Researcher: How does the starting design sit? It is a 63-residue minibinder against a WG repeat-containing protein from Nostoc sp.

Target: MIDHKYGYINHRQKFIIPPYFDMARNFSHGLAAVNVSGQVSLFFGIIGGKWGYINKRGEWAIVPKFDEAGSFFNGVARVEVSGRKYYINDRGESIL

Starting binder: MKDHITFTKDMKLEVIDSKPLKDGKFKLKAIVKDKNGKIVAKEFIIEAEYNEKEDIYLIKQIN

Modelled complex:
Amino acid sequence: MIDHKYGYINHRQKFIIPPYFDMARNFSHGLAAVNVSGQVSLFFGIIGGKWGYINKRGEWAIVPKFDEAGSFFNGVARVEVSGRKYYINDRGESIL
Amino acid sequence: MKDHITFTKDMKLEVIDSKPLKDGKFKLKAIVKDKNGKIVAKEFIIEAEYNEKEDIYLIKQIN
Repeated sequence: MIDHKYGYINHRQKFIIPPYFDMARNFSHGLAAVNVSGQVSLFFGIIGGKWGYINKRGEWAIVPKFDEAGSFFNGVARVEVSGRKYYINDRGESIL
Repeated sequence: MKDHITFTKDMKLEVIDSKPLKDGKFKLKAIVKDKNGKIVAKEFIIEAEYNEKEDIYLIKQIN
């Protein structure tokens, strides 16, 4: 699939991120959950993506590592790794 | 049928024209500068969703 990439642009038509991510959520509390698929190889096909979080400069605040990732709400986001669901702070640290 | 543009995260884009289409779509003209400094003007269509609280559009390239 070569279509349907997600990005972010401000209202002054300046790109924060060009259409790059395979899936993306809206910003909340200055962070946005975004999905980056693994690269395809001629022999392995398309590998599923991982979610991470970017800041408003398009920089990784939390590198891609989650299978599912929700938007932040009150400094907390719900994520999933290998079927295990848990909550993180804005540094990607698990919250008990 | 249309030219498809594959972007990288670090690719620098500058919008030089935008034209509203139906149903929340826009046709953009942008200058794309790769890391080698080569400049290409490209046109593509996006859908856009405005996030009023964060003052940012979430965009989806549809061609």

Modeller: Its fourth strand pairs with the target's backbone: binder Tyr57, Ile59 and Gln61 hydrogen-bond to target Ile9, Gly7 and Lys5. Binder Glu54 forms a salt bridge with target Lys56, while binder Phe7, Leu13 and Phe44 cover the patch around target Phe15 and Pro18. All structures and outcomes here are computed, not measured.

Researcher: Taking the best design so far as the parent, is the M11F+I56L+I62V mutant worse at binding?

Modeller: No, they are predicted to be comparable, so the parent stays. Binder Leu56 keeps Ile56's contacts with target Tyr8, Phe27 and Lys56 but loses Ile16. The other replacements give up only marginal contacts. The pose shifts, and new backbone bonds from the binder's first strand may compensate.

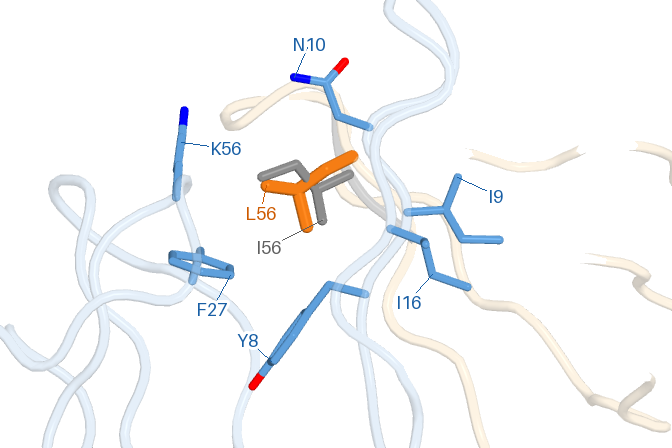
I56L near target Tyr8, Ile16, Phe27 and Lys56, with the old side chain gray, the new one orange and target residues blue. Dashes in these pictures mark polar contacts in a single prediction; the discussion ignores those that don't recur across predictions.

Researcher: How does K9M+D55H+Q61I bind compared with the parent?

Modeller: About equally in the prediction, and it is not kept. Binder Met9 loses lysine's hydrogen bond to target Gly58, and His55 loses aspartate's to target His11, suggesting neither is essential. Binder Ile61 still pairs with target Lys5, a backbone bond that needs no particular side chain.

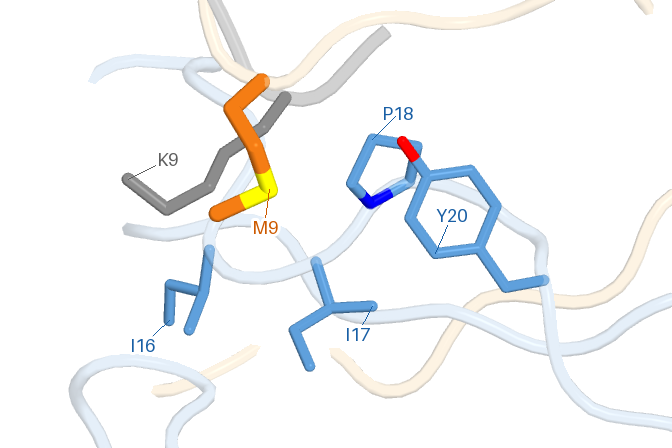
K9M near target Ile17, Pro18 and Tyr20, with the old binder laid onto the new pose.

Researcher: Is F7L+N51D beneficial, detrimental or neutral?

Modeller: Detrimental, by prediction, so it is dropped. Binder Phe7 spans target Pro18 and Pro19, whereas leucine reaches only Pro19. Binder Asp51 loses asparagine's hydrogen bond to the backbone of target Phe27, perhaps because it lacks the amide donor. Either loss could be responsible.

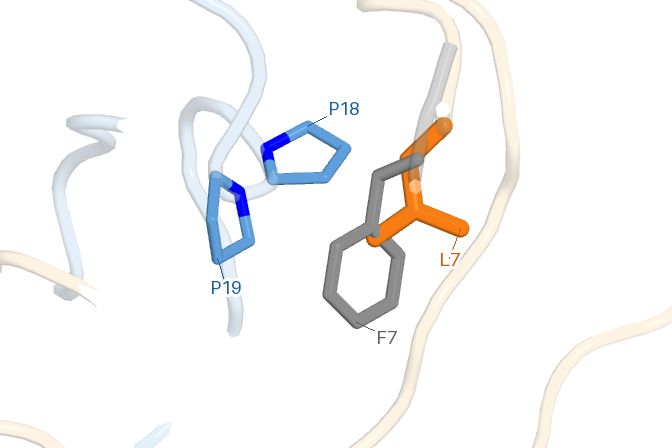
F7L beside target Pro18 and Pro19.

Researcher: Should E54M+I62F be avoided?

Modeller: Yes, predicted binding drops sharply. Binder Met54 still lies against target Phe27 and Lys56, but forms neither glutamate's salt bridge nor its hydrogen bond to the target's His29 backbone. Binder Phe62 gains contact with target His4. The missing carboxylate is the likelier cause, though it is not isolated.

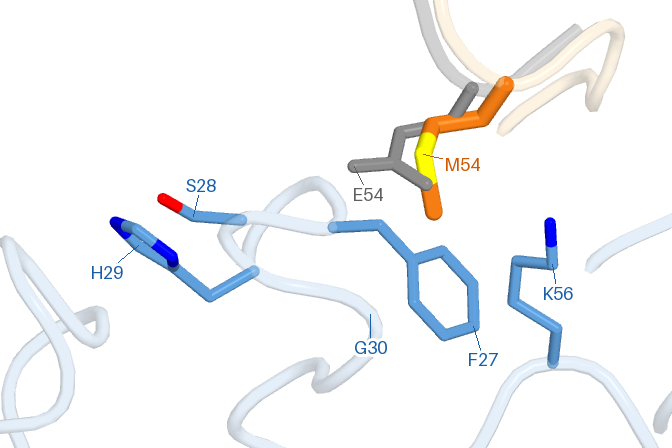
E54M beside target Phe27, His29 and Lys56.

Researcher: Would one anticipate weaker binding from V15I+I59V?

Modeller: No, better binding is anticipated, and this becomes the parent. Binder Val59 keeps the backbone bond to target Gly7 and the contact with Ile9, but no longer reaches Phe15 or Pro19. Binder Ile15 keeps target Phe15 and loses Gln13, while binder Leu28 now meets that phenylalanine. These contacts do not readily explain the gain.

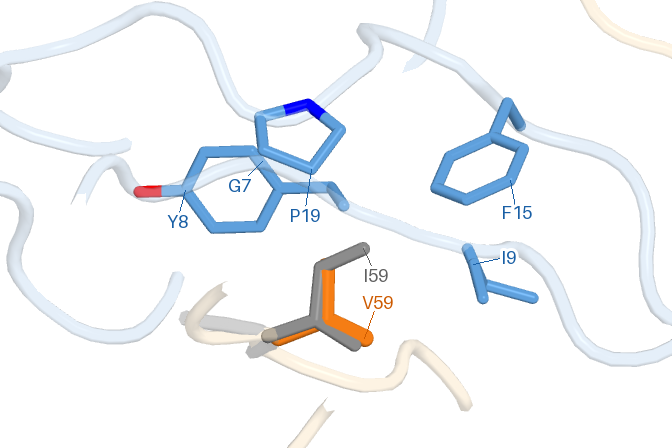
I59V among target Gly7, Ile9, Phe15 and Pro19.

Researcher: Is K2L+A30L+A41V worse than this parent?

Modeller: No, it is predicted to be better, and all three carry forward. None holds a lasting target contact before or after. Elsewhere, binder Phe7 moves from target Pro19 to Phe15, and binder Leu13 gains target Ile9. Larger hydrophobic side chains might steady the binder's fold, but that is an inference.

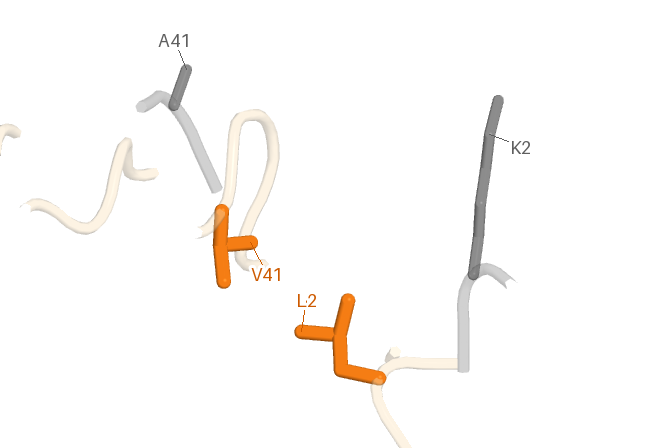
K2L and A41V, with the old binder laid onto the new pose and no target residue close enough to draw.

Researcher: How does D17E+E49I+V59I compare?

Modeller: It is expected to bind much as the parent does, so nothing changes. Binder position 17 stays off the target, and 49 only grazes target Asn26 either way. Binder Ile59 makes the same contacts as valine with target Gly7 and Ile9, so either branched side chain seems to fit.

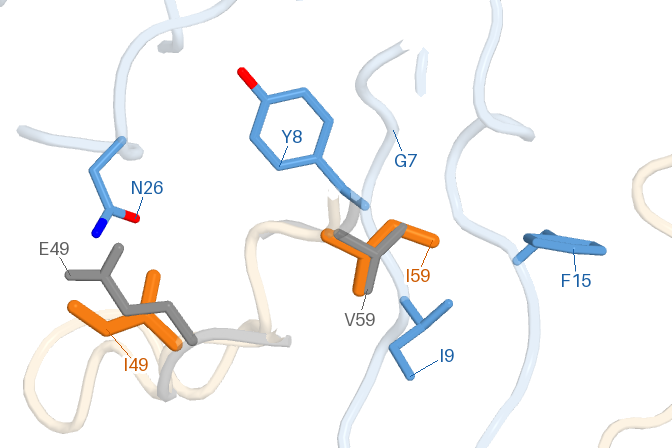
V59I and E49I with target Gly7, Ile9 and Asn26.

Researcher: Which label suits V41K+E52D+V59I: beneficial, detrimental or neutral?

Modeller: Strongly detrimental in the prediction, and it is discarded. Binder Ile59 regains target Phe15 and Pro19, while positions 41 and 52 stay clear of the target. Since the previous mutant tolerates V59I, suspicion falls on V41K or E52D, but direct contacts offer no explanation.

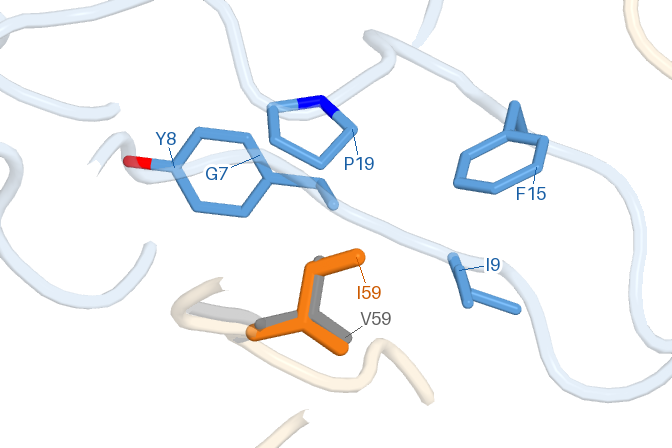
V59I beside target Gly7, Ile9, Phe15 and Pro19.

Researcher: Should one avoid E14G+Y57I?

Modeller: Yes, modelled binding falls steeply. Binder Ile57 keeps the backbone pairing with target Ile9 but loses tyrosine's contact with target His11. Binder Gly14 brushes target Ile16, and the pose shifts. Glycine may loosen the first strand, or the aromatic ring may be missed.

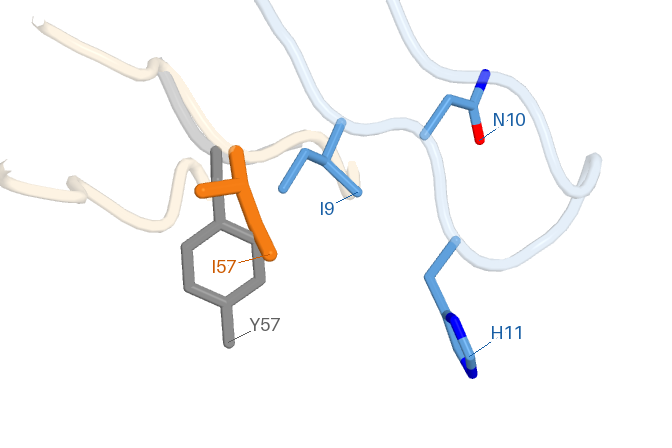
Y57I beside target Ile9, Asn10 and His11.

Researcher: Would you expect I15V+K60L to bind less well?

Modeller: Yes, much weaker binding is expected, and the parent stands. In the parent, binder Ile15 touches target Gln13, and binder Lys60 lies along target His4 and Tyr6. The mutant cannot be placed reliably, so its contacts are unknown. Valine at 15 is compatible with the starting pose, which casts more suspicion on K60L.

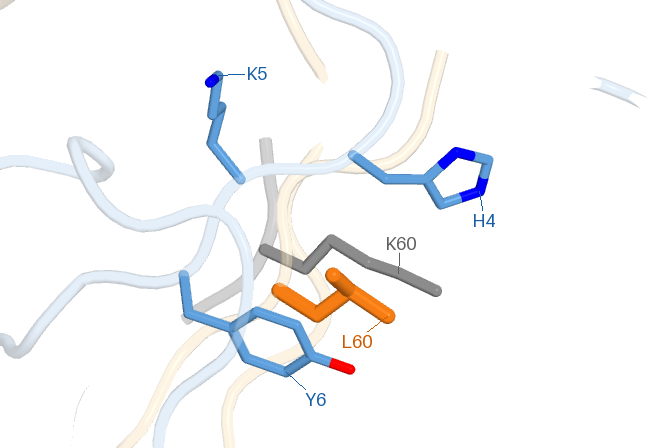
K60L near target His4, Lys5 and Tyr6.

Researcher: Is K9E+L13Y worse at binding?

Modeller: Yes, it is predicted to be worse and is set aside. Binder Glu9 meets target Tyr20 but loses lysine's hydrogen bond to the target's Arg57 backbone. Binder Tyr13 keeps target Phe15, trading Ile9 and Gln13 for Pro18. Charge reversal or added bulk could be the cause.

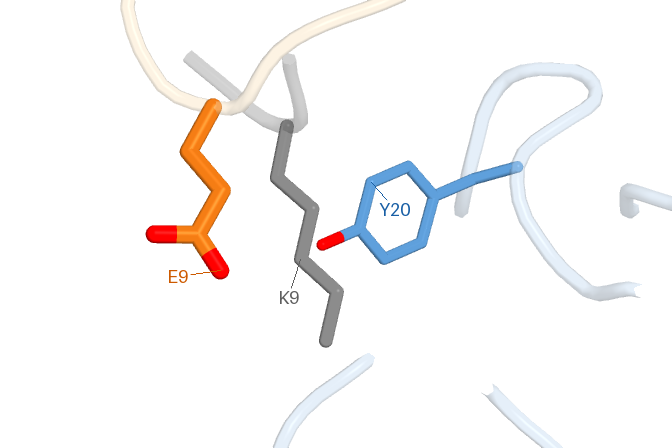
K9E near target Tyr20, with the old binder laid onto the new pose.

Researcher: Describe K9D+E54D relative to the parent.

Modeller: Its predicted binding is weaker, so it is not adopted. Binder Asp9 also loses the bond to target Arg57. Binder Asp54 keeps the salt bridge with target Lys56, but loses the His29 hydrogen bond and the contacts with Phe27 and Ser28. Being one carbon shorter than glutamate, it may supply the charge without the reach.

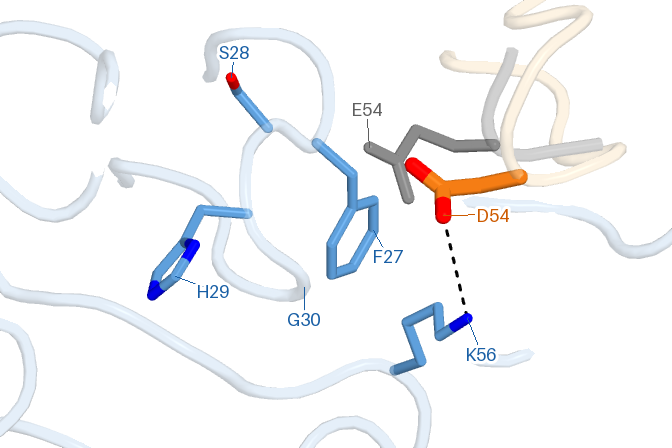
E54D beside target Phe27, Ser28, His29 and Lys56.

Researcher: Is M1D+L58Q beneficial, detrimental or neutral?

Modeller: Highly detrimental, as modelled, and the parent remains. Binder Leu58 rests against target Tyr6, Tyr8 and Asn26. Glutamine gains a hydrogen bond to Tyr8 but loses Tyr6, and binder Asp1 gives up only a faint contact with target Ile2. The two tyrosine rings probably prefer a nonpolar partner.

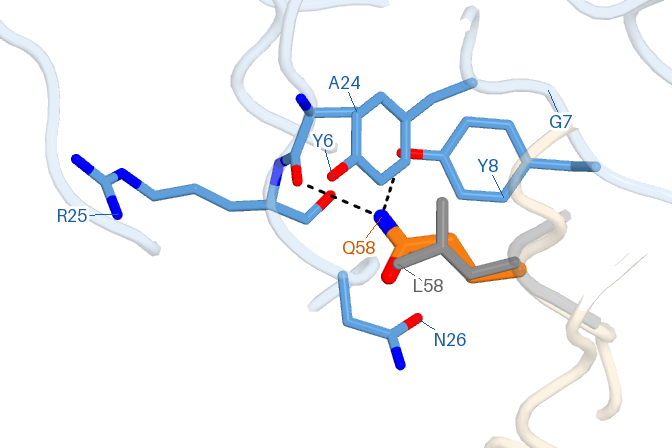
L58Q among target Tyr6, Tyr8 and Asn26.

Researcher: Should M1S+H4Y be avoided?

Modeller: No, it boosts predicted binding and becomes the parent. Binder Ser1 loses methionine's faint contact with target Ile2, and binder position 4 has no persistent contact as histidine or tyrosine. The interface does not explain this gain.

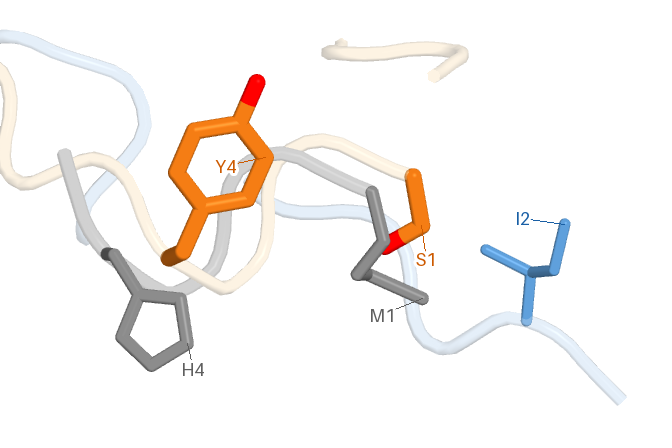
M1S and H4Y near target Ile2.

Researcher: Would one anticipate weaker binding from L13P+F44I?

Modeller: No, comparable binding is anticipated, and the parent is retained. Binder Pro13 keeps target Phe15, exchanging Ile9 and Gln13 for Pro18. Binder Ile44 loses target Phe15 and only skims Pro19. New contacts from binder Phe7 and Lys9 may offset this, suggesting an adaptable patch.

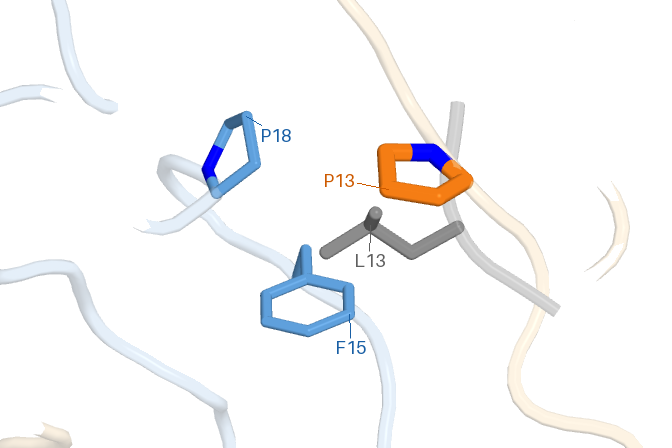
L13P beside target Phe15 and Pro18, with the old binder laid onto the new pose.

Researcher: Is L13F+E54R worse than the parent?

Modeller: Yes, far worse in the prediction, with no dependable placement, so it is dropped. Arginine would put a positive charge where binder Glu54 pairs with target Lys56, and phenylalanine might crowd binder Leu13's place beside target Ile9 and Phe15. Both explanations are conjecture.

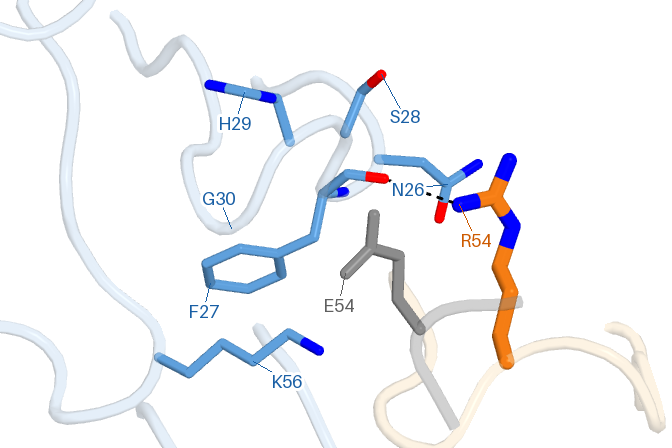
E54R near target Phe27, His29 and Lys56.

Researcher: Which design is best overall?

Modeller: The one combining V15I+I59V, K2L+A30L+A41V and M1S+H4Y. It is predicted to bind far better than the start, with a confidently modelled interface.

Final binder: SLDYITFTKDMKLEIIDSKPLKDGKFKLKLIVKDKNGKIVVKEFIIEAEYNEKEDIYLVKQIN

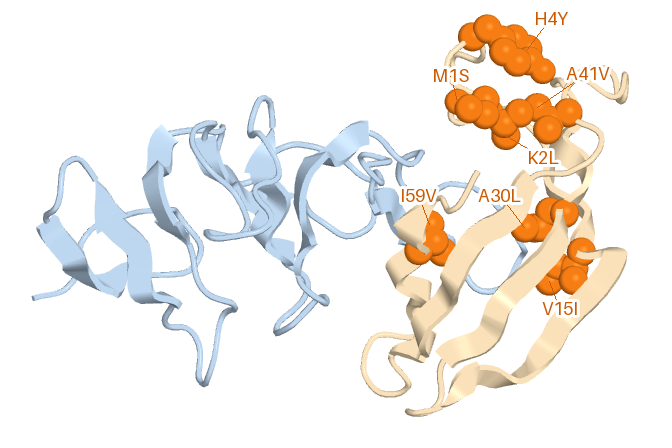
The whole final complex, with the target pale blue, the binder pale orange and side chains that differ from the start as orange spheres.

Researcher: What does this target want from a binder?

Modeller: The predictions favor a strand pairing through binder positions 57, 59 and 61 with target Ile9, Gly7 and Lys5. Along it, they favor isoleucine or leucine at 56, tyrosine at 57, leucine at 58 against the target's tyrosines, valine or isoleucine at 59, and lysine at 60. Nearby, they favor binder Glu54, with the charge and length to reach target Lys56 and His29, and Asn51 for the target's Phe27 backbone. The patch around target Phe15 suits hydrophobic cover, including binder Phe7. Several gains come from residues off the interface, so the rest of the binder deserves attention too.

The predictions argue against replacing binder Glu54, a polar residue at 58, acids at 9, aromatics at 13, glycine at 14 and leucine at 60. Every mutant combines replacements, so these preferences for individual positions remain inferences.